The starting design was a 70-residue minibinder directed against a DUF4262 domain-containing protein from Paeniglutamicibacter. All structures described here were generated by a model, and their effects on binding were predicted rather than measured.

Target sequence: MNYLPCTDPEIAQILHPYREQINTNGFCLIHDSGQGGLQELCYTAGMTEHGLPELIARMEDFAGLPDGTPMLMAQLVVKLRELTEGYADGETHEVKGTWVRLSDQNLHIPLCGIALAMYGSSYRLLQVRPCANGPGTWKRGQAICLN

Starting binder sequence: MTEEEKKQEEKLEKLRKEIEEAKKEGYEIVGVASQDGLLIVQLYSEKKGKYIDFQKKLKEEYIKKFIKEL

Predicted starting complex, target first:
Amino acid sequence: MNYLPCTDPEIAQILHPYREQINTNGFCLIHDSGQGGLQELCYTAGMTEHGLPELIARMEDFAGLPDGTPMLMAQLVVKLRELTEGYADGETHEVKGTWVRLSDQNLHIPLCGIALAMYGSSYRLLQVRPCANGPGTWKRGQAICLN
Amino acid sequence: MTEEEKKQEEKLEKLRKEIEEAKKEGYEIVGVASQDGLLIVQLYSEKKGKYIDFQKKLKEEYIKKFIKEL
């Protein structure tokens, strides 16, 4: 996996705290609050440095989670980075009662700004979406995985 | 207009020129994000199958101004 270091000093200064988190923890989570009417997101940076896709979630897709979307994402990353084969599009995973699907299909992809600033356009990306395991249905606004 | 305001406007104008030059080469804006004073604009060319991006550090009001122009 290749990435280009940022050479602009002002941008490098903005990225520095995220770099420190990645150096310490192997990744960082970014909460993009959706300034200017942009979509509110939670996404990773640092997974690219381990040859893995970054993960992104729309905050609205997980409305109603008692611990919130960032906690879900952190717990998911911890689970996923232990996988020997990595992770890919189409996989489903369960994290503390919440089922999710990793998807690269039909994304009108929100921009993971910090990840793009670090890695350019070469990083891979998977959206974390709510899902039901098996024939069950995911109900938006309820943090319940059926079956 | 203060000296800081002039600097912010110059950064925005430079960004606009960079975007216009990219559009002449067949790129279209496909993503915009901001975080901690960093504005990022991503463009994609269907003809070339490639992404490019531009990044600027700006004060929040100038980021909002740019986003409103989209």

The binder laid three strands across a largely nonpolar surface. Its Leu38 and Lys57 lay against the target helix bearing Glu10, Ile11 and Ile14, while its Ala33, Ile40, Gln42, Asp53 and Gln55 covered the target between Leu111 and Ala117. Binder Lys11 formed a salt bridge with target Glu10, and binder Asp36 a hydrogen bond with target Tyr18. The binder's second helix flanked a target loop carrying Gln35, Gly36 and Leu38. Each trial mutated the current lead, initially this design.

## Trial 1: positions 53, 57 and 67

Aspartate 53 to histidine, lysine 57 to asparagine and isoleucine 67 to glutamate were introduced together. The original residues touched, respectively, target Leu116, Glu10 and Ile14, and Gly36 and Leu38. With these mutations, the predicted interaction weakened sharply. His53 and Asn57 kept their neighbours, but Glu67 made no lasting contact, and binder Gln35 left target Ile30. Removing a positive charge beside target Glu10 and a nonpolar contact with the loop may both have contributed.

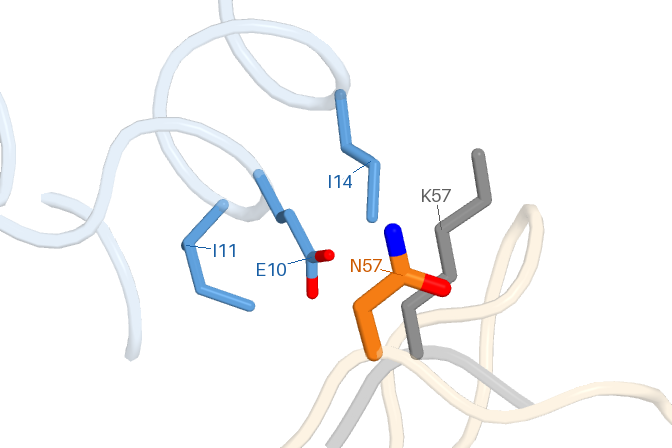
Lysine 57 to asparagine near target Glu10, Ile11 and Ile14, with the old side chain gray, the new one orange and target residues blue. In every panel, a dashed line is a polar contact in that particular model; a bond that most other predictions lack is treated as absent in the text.

## Trial 2: positions 55 and 60

Glutamine 55 to phenylalanine altered a third-strand residue resting on target Ala117, and glutamate 60 to aspartate shortened a helical residue hydrogen-bonded to target Gln35. Computed binding showed a gain, and the variant became the current lead. Asp60 preserved the hydrogen bond, while Phe55 reached target Ile11 and Leu116 as well as Ala117. A ring bridging these nonpolar residues was the likelier source of the gain, although neither mutation was tested alone.

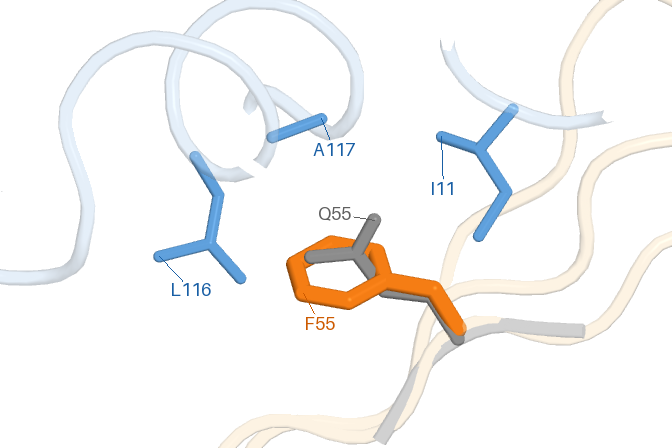
Glutamine 55 to phenylalanine, with target Ile11, Leu116 and Ala117.

## Trial 3: positions 55, 64 and 67

Phenylalanine 55 to glutamine removed that ring, alongside lysine 64 to arginine and isoleucine 67 to methionine, at residues touching target Gln35 and target Gly36 and Leu38, respectively. The combination greatly reduced predicted binding. Gln55 missed target Leu116, Arg64 found no stable partner, and Met67 retained only target Leu38. The binder also lost its hold on target Ser121, suggesting a general loosening.

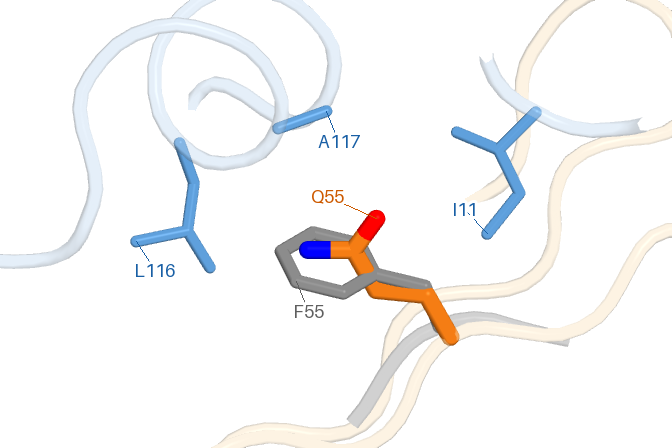
Phenylalanine 55 to glutamine, with target Ile11, Leu116 and Ala117.

## Trial 4: positions 55 and 67

Phenylalanine 55 to isoleucine and isoleucine 67 to valine placed smaller nonpolar residues at the Ile11, Leu116 and Ala117 patch and the target loop, respectively. Relative to the current lead, modelled affinity was lowered. Val67 kept its loop contacts, but Ile55 fell short of target Leu116. New contacts from binder Val32 and Ile40 apparently did not compensate, so position 55 seemed to need reach as well as hydrophobicity.

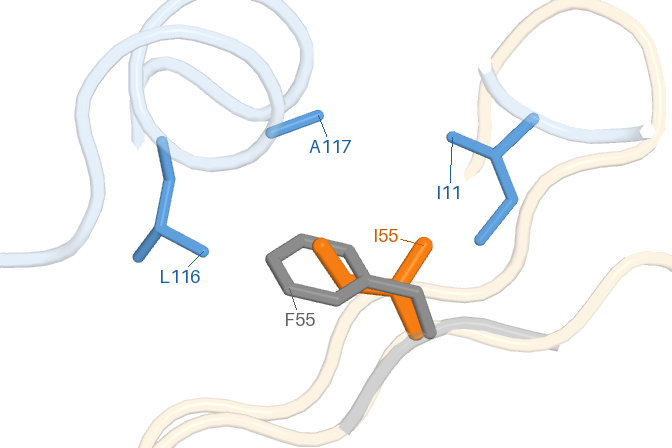
Phenylalanine 55 to isoleucine, with target Ile11, Leu116 and Ala117.

## Trial 5: positions 38 and 60

Leucine 38 to phenylalanine enlarged a second-strand residue lying against target Ile11 and Ile14, while aspartate 60 to asparagine neutralized a partner of target Gln35. The variant showed a large loss in predicted affinity. It could not be placed reliably on the target, so crowding by the ring remained a conjecture.

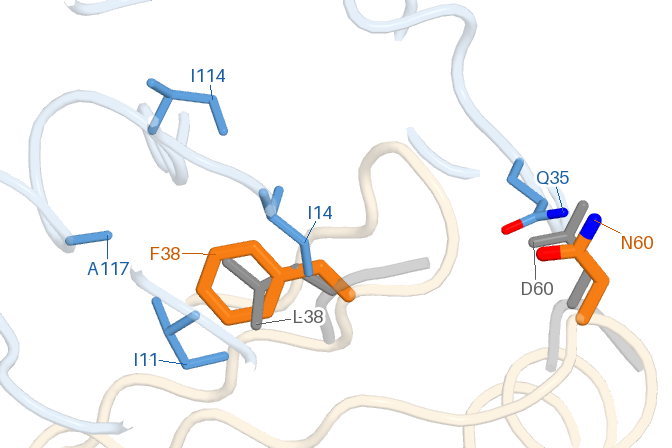
Leucine 38 to phenylalanine and aspartate 60 to asparagine, with target Ile11, Ile14, Gln35, Ile114 and Ala117.

## Trial 6: positions 55 and 57

Phenylalanine 55 to methionine was paired with lysine 57 to glutamate. The ring had spanned target Ile11, Leu116 and Ala117, and the lysine had rested on Glu10 and Ile14. The computed change in binding was a steep decrease. Met55 lost target Ile11, and Glu57 brought a negative charge close to target Glu10. Repulsion probably compounded the poorer packing.

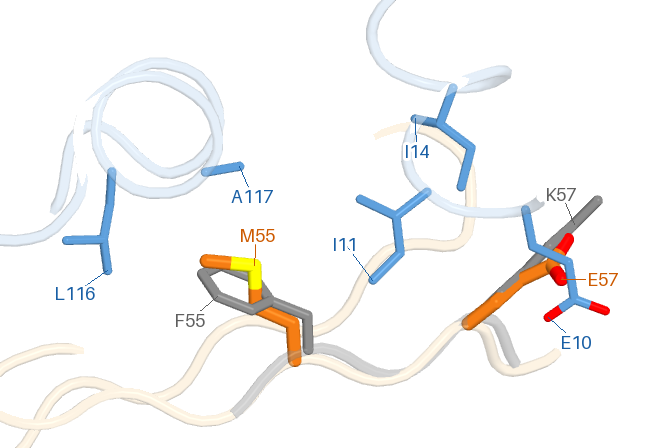
Phenylalanine 55 to methionine and lysine 57 to glutamate, with target Glu10, Ile11, Ile14, Leu116 and Ala117.

## Trial 7: positions 35 and 55

Glutamine 35 to glycine accompanied phenylalanine 55 to glutamine, again at the nonpolar patch. Binder Gln35, on the first strand, had touched target Ile30 and Ile114 and hydrogen-bonded to the backbone of His31. Once both were introduced, the modelled interaction became far weaker. No dependable binding arrangement emerged, plausibly because two anchoring side chains had gone and glycine tends to destabilize strands.

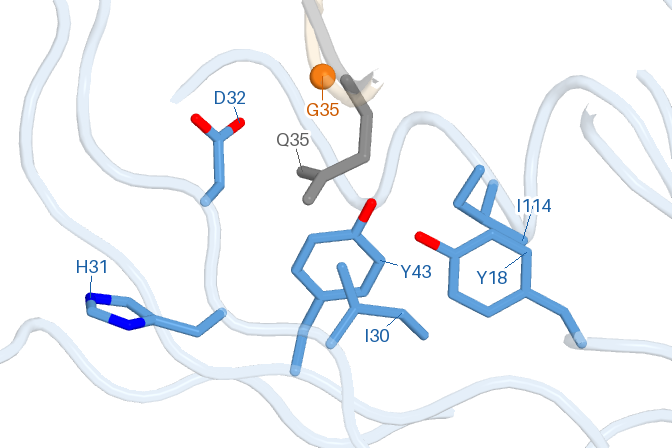
Glutamine 35 to glycine, with target Tyr18, Ile30, His31, Asp32, Tyr43 and Ile114.

## Trial 8: positions 34 and 64

Serine 34 to alanine and lysine 64 to glutamate both concerned target Gln35, which had hydrogen-bonded to the serine and touched the lysine. Predicted binding improved, and the variant replaced the current lead. Both new residues rested against target Gln35, and binder Val32 gained contact with target Leu38. The serine's hydrogen bond thus appeared dispensable, though the contacts did not clearly explain the gain.

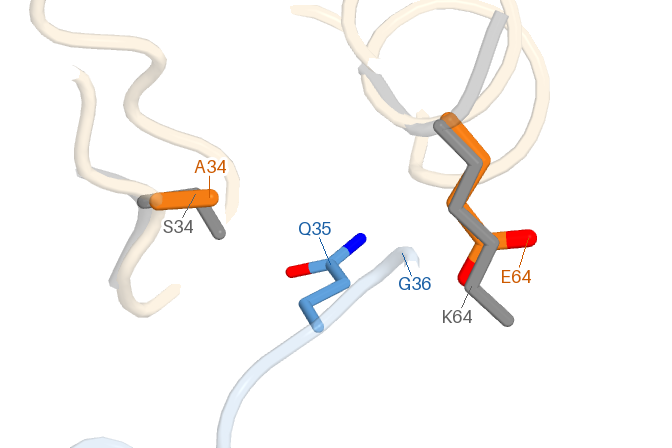
Serine 34 to alanine and lysine 64 to glutamate, with target Gln35 and Gly36.

## Trial 9: positions 38 and 42

Leucine 38 to phenylalanine, beside target Ile11 and Ile14, was combined with glutamine 42 to tryptophan, beside target Leu111 and Leu116. The pair severely reduced expected binding. The model offered no trustworthy placement, and two bulky rings on the middle strand may have prevented the sheet from seating.

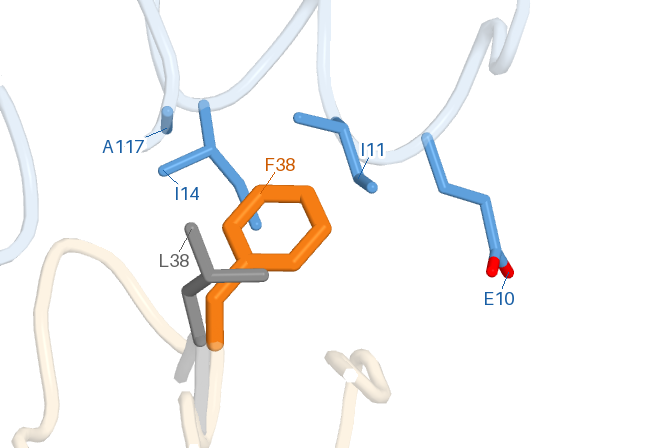
Leucine 38 to phenylalanine, laid onto the earlier design's pose, with target Glu10, Ile11, Ile14 and Ala117.

## Trial 10: positions 55 and 64

Phenylalanine 55 to histidine put a smaller, polar ring at the target's nonpolar patch, and glutamate 64 to arginine reversed a charge next to target Gln35. Predicted affinity fell far below that of the current lead. His55 retained only target Ala117, and Arg64 merely grazed the loop. Binder Ile40 gained target Leu116, but binder Val32 lost target Leu38. Aromatic character alone seemed insufficient at position 55.

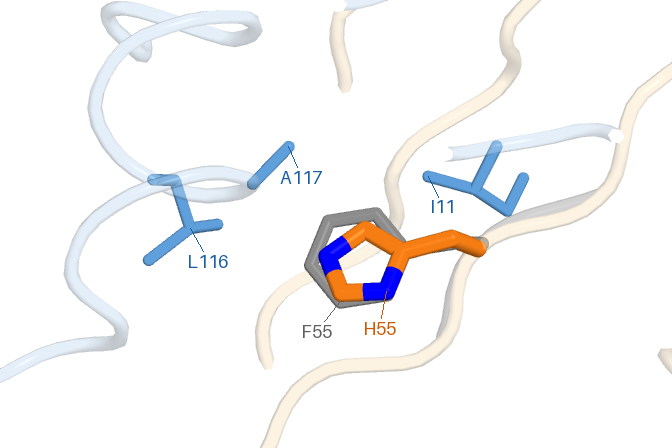
Phenylalanine 55 to histidine, with target Ile11, Leu116 and Ala117.

## Trial 11: positions 11 and 33

Lysine 11 to isoleucine changed the first-helix residue paired with target Glu10, and alanine 33 to glycine removed a methyl group resting on target Leu111. The variant registered a loss in computed affinity. Ile11 of the binder made no persistent contact, and Gly33 only brushed target Leu38 and Leu111. Either the missing salt bridge or the thinner packing could have been responsible.

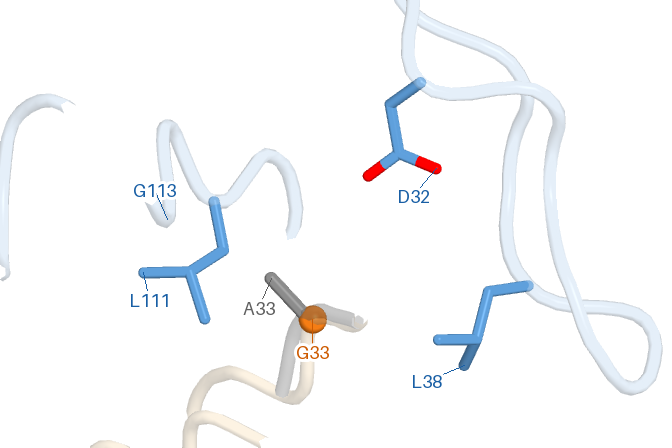
Alanine 33 to glycine, with target Asp32, Leu38, Leu111 and Gly113.

## Trial 12: positions 38 and 40

Leucine 38 to phenylalanine, at target Ile11 and Ile14, was tried with isoleucine 40 to leucine, at target Leu111 and Gly113. Predicted binding decreased greatly. Phe38 additionally reached target Gly113, Ile114 and Ala117, and Leu40 exchanged Gly113 for Leu116. However, binder Gln35 lost target Ile30 and Ile114, and binder Gln42 lost Leu116. The ring may have won its contacts by displacing its neighbours.

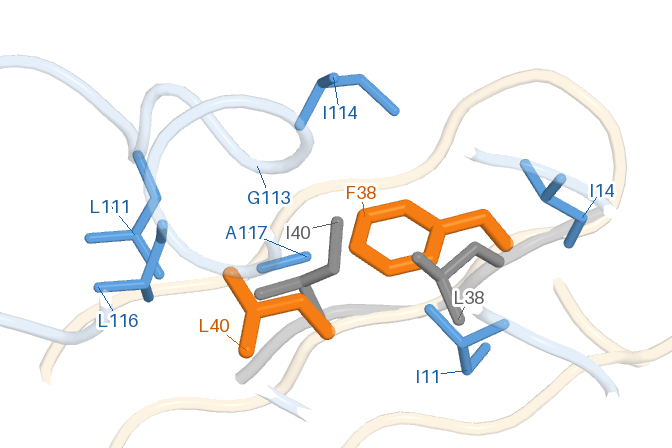
Leucine 38 to phenylalanine and isoleucine 40 to leucine, with target Ile11, Ile14, Leu111, Gly113, Ile114, Leu116 and Ala117.

## Trial 13: positions 32 and 57

Valine 32 to tyrosine enlarged a residue touching target Leu38, while lysine 57 to alanine truncated one touching target Glu10 and Ile14. With these in place, the modelled interaction weakened. Tyr32 kept its partner, but Ala57 lost target Ile14. Binder Gln35 shifted from target Ile30 and Ile114 towards Asp32 and Tyr43, and binder Phe55 picked up target Pro5. The new contacts seemingly did not repay the lost nonpolar packing.

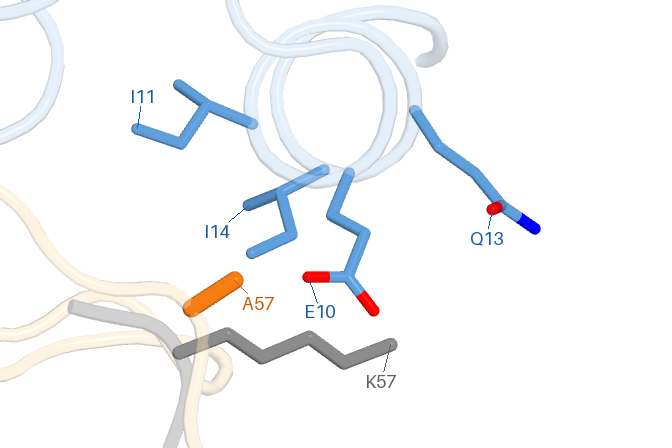
Lysine 57 to alanine, with target Glu10, Ile11, Gln13 and Ile14.

## Trial 14: positions 35, 40 and 54

Glutamine 35 to lysine, isoleucine 40 to alanine and phenylalanine 54 to leucine were combined. The glutamine had engaged target Ile30, His31 and Ile114, the isoleucine had covered Leu111 and Gly113, and the phenylalanine had made no consistent contact. Computed binding showed a gain, making this the current lead.

Lys35 kept the backbone hydrogen bond and nonpolar contacts while also lying along target His31 and Asp32, where its positive charge may have been favourable. Ala40 scarcely met the target, and Leu54 stayed clear. Binder Gln42 lost target Leu116, but binder Leu38 gained Ile114, perhaps because the smaller alanine let the sheet settle. The individual contributions could not be separated.

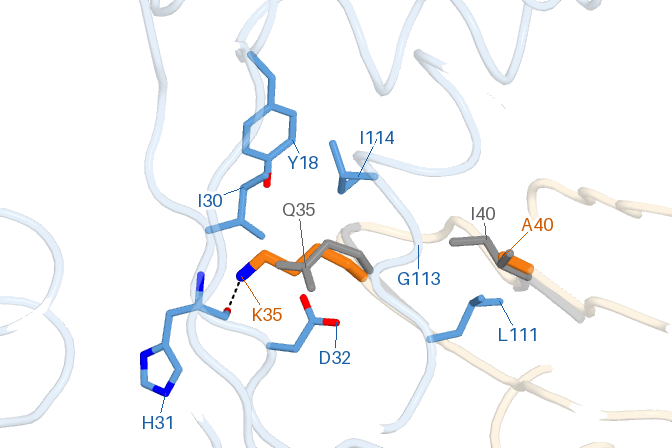
Glutamine 35 to lysine and isoleucine 40 to alanine, with target Tyr18, Ile30, His31, Asp32, Leu111, Gly113 and Ile114.

## Trial 15: positions 42 and 55

Glutamine 42 to alanine shortened a residue that touched target Leu111 and hydrogen-bonded to Ser121, while phenylalanine 55 to glutamine removed the ring from its patch. Together they cut predicted binding sharply. Ala42 met only target Pro110, and Gln55 only Ala117. Binder Ala33 and Ala34 also lost contacts, suggesting that the disturbance spread across the sheet.

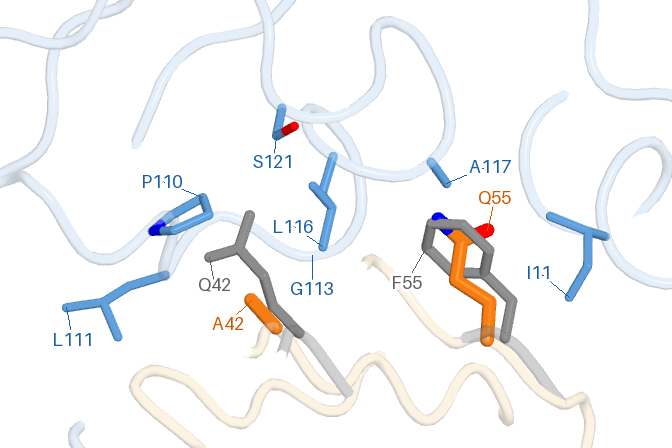
Phenylalanine 55 to glutamine and glutamine 42 to alanine, with target Ile11, Pro110, Leu111, Gly113, Leu116, Ala117 and Ser121.

## Trial 16: positions 34 and 55

Alanine 34 to arginine, beside target Gln35, was paired with phenylalanine 55 to glutamine, beside target Ile11, Leu116 and Ala117. Relative to the current lead, expected affinity was much lower. Gln55 again kept only Ala117. Arg34 extended to target Leu38, but binder Asp60 and Glu64 lost target Gln35, as though the long side chain had pushed the loop and helix apart.

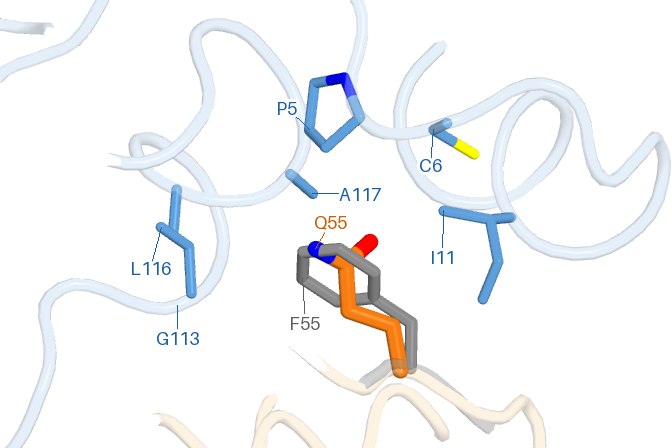
Phenylalanine 55 to glutamine, with target Pro5, Cys6, Ile11, Gly113, Leu116 and Ala117.

## Trial 17: positions 53, 60 and 67

Aspartate 53 to threonine changed a residue touching target Leu116 and hydrogen-bonded to Ser121. Aspartate 60 to histidine and isoleucine 67 to phenylalanine changed partners of target Gln35 and of target Gly36 and Leu38, respectively. The variant showed a loss in modelled affinity. His60, Phe67 and their helical neighbours engaged the loop more extensively, but binder positions 42, 51 and 53 all lost target Ser121, and Lys35 left target Asp32. Tightening one edge may have lifted the other.

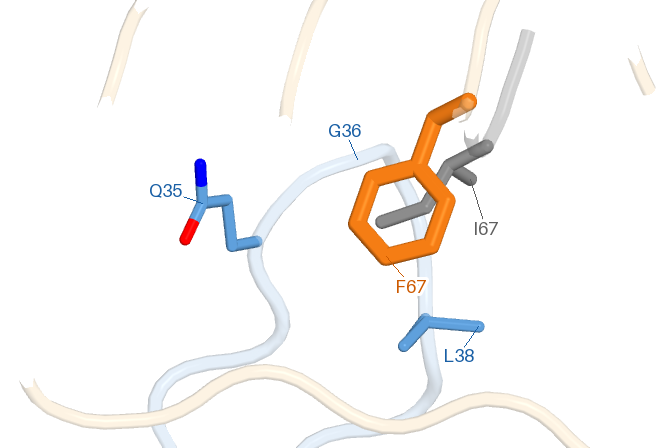
Isoleucine 67 to phenylalanine, with target Gln35, Gly36 and Leu38.

## Trial 18: positions 34 and 40

Alanine 34 to valine and alanine 40 to aspartate enlarged residues that touched target Gln35 and grazed target Leu111 and Gly113, respectively. The predicted change in binding was a large decrease. Val34 exchanged target Gln35 for Leu38, and Asp40 pressed against Leu111 and Gly113, where burying a charge was probably costly. Binder Leu38 lost target Ile114, and binder Gln42 and Tyr51 lost Ser121.

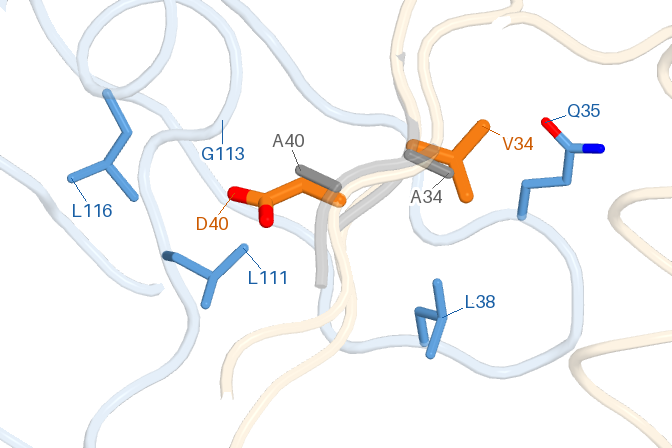
Alanine 34 to valine and alanine 40 to aspartate, with target Gln35, Leu38, Leu111, Gly113 and Leu116.

## The final design and the target's preferences

The best design came from trial 14 and carried the mutations of trials 2, 8 and 14. Its interface was modelled with confidence, and its predicted binding far exceeded that of the starting design.

Final binder sequence: MTEEEKKQEEKLEKLRKEIEEAKKEGYEIVGVAAKDGLLAVQLYSEKKGKYIDLFKKLKDEYIEKFIKEL

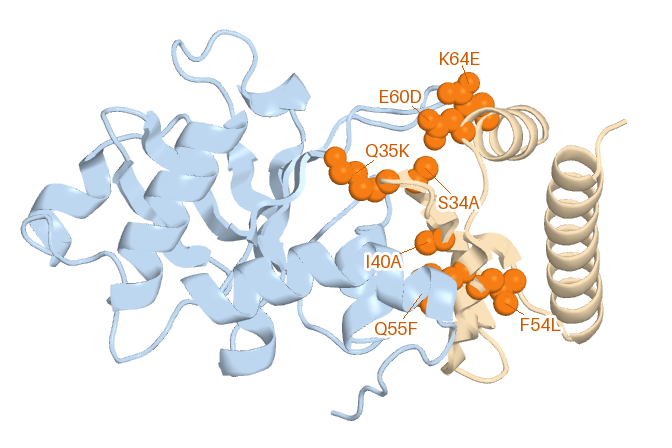
The final complex, with the target pale blue, the binder pale orange and side chains differing from the start as orange spheres.

Because mutations always came in combination, preferences at single positions remained inferences. The predictions most consistently favoured phenylalanine at binder position 55, spanning target Ile11, Leu116 and Ala117. They also favoured leucine at 38 against target Ile11, Ile14 and Ile114, lysine at 35 reaching the target's His31 backbone and Asp32, and lysines at 11 and 57 beside target Glu10. Small residues suited binder positions 33, 34 and 40, while Gln42, Tyr51 and Asp53 held target Ser121. Along the target loop, the preferred binder had acidic residues at 60 and 64 and isoleucine at 67.

The predictions argued against smaller or polar residues at binder position 55, phenylalanine at 38, bulk at 34, arginine at 64, glycine at 33 or 35, and negative charge at 40 or 57. Above all, they favoured side chains that fitted their own part of the target without dislodging contacts elsewhere.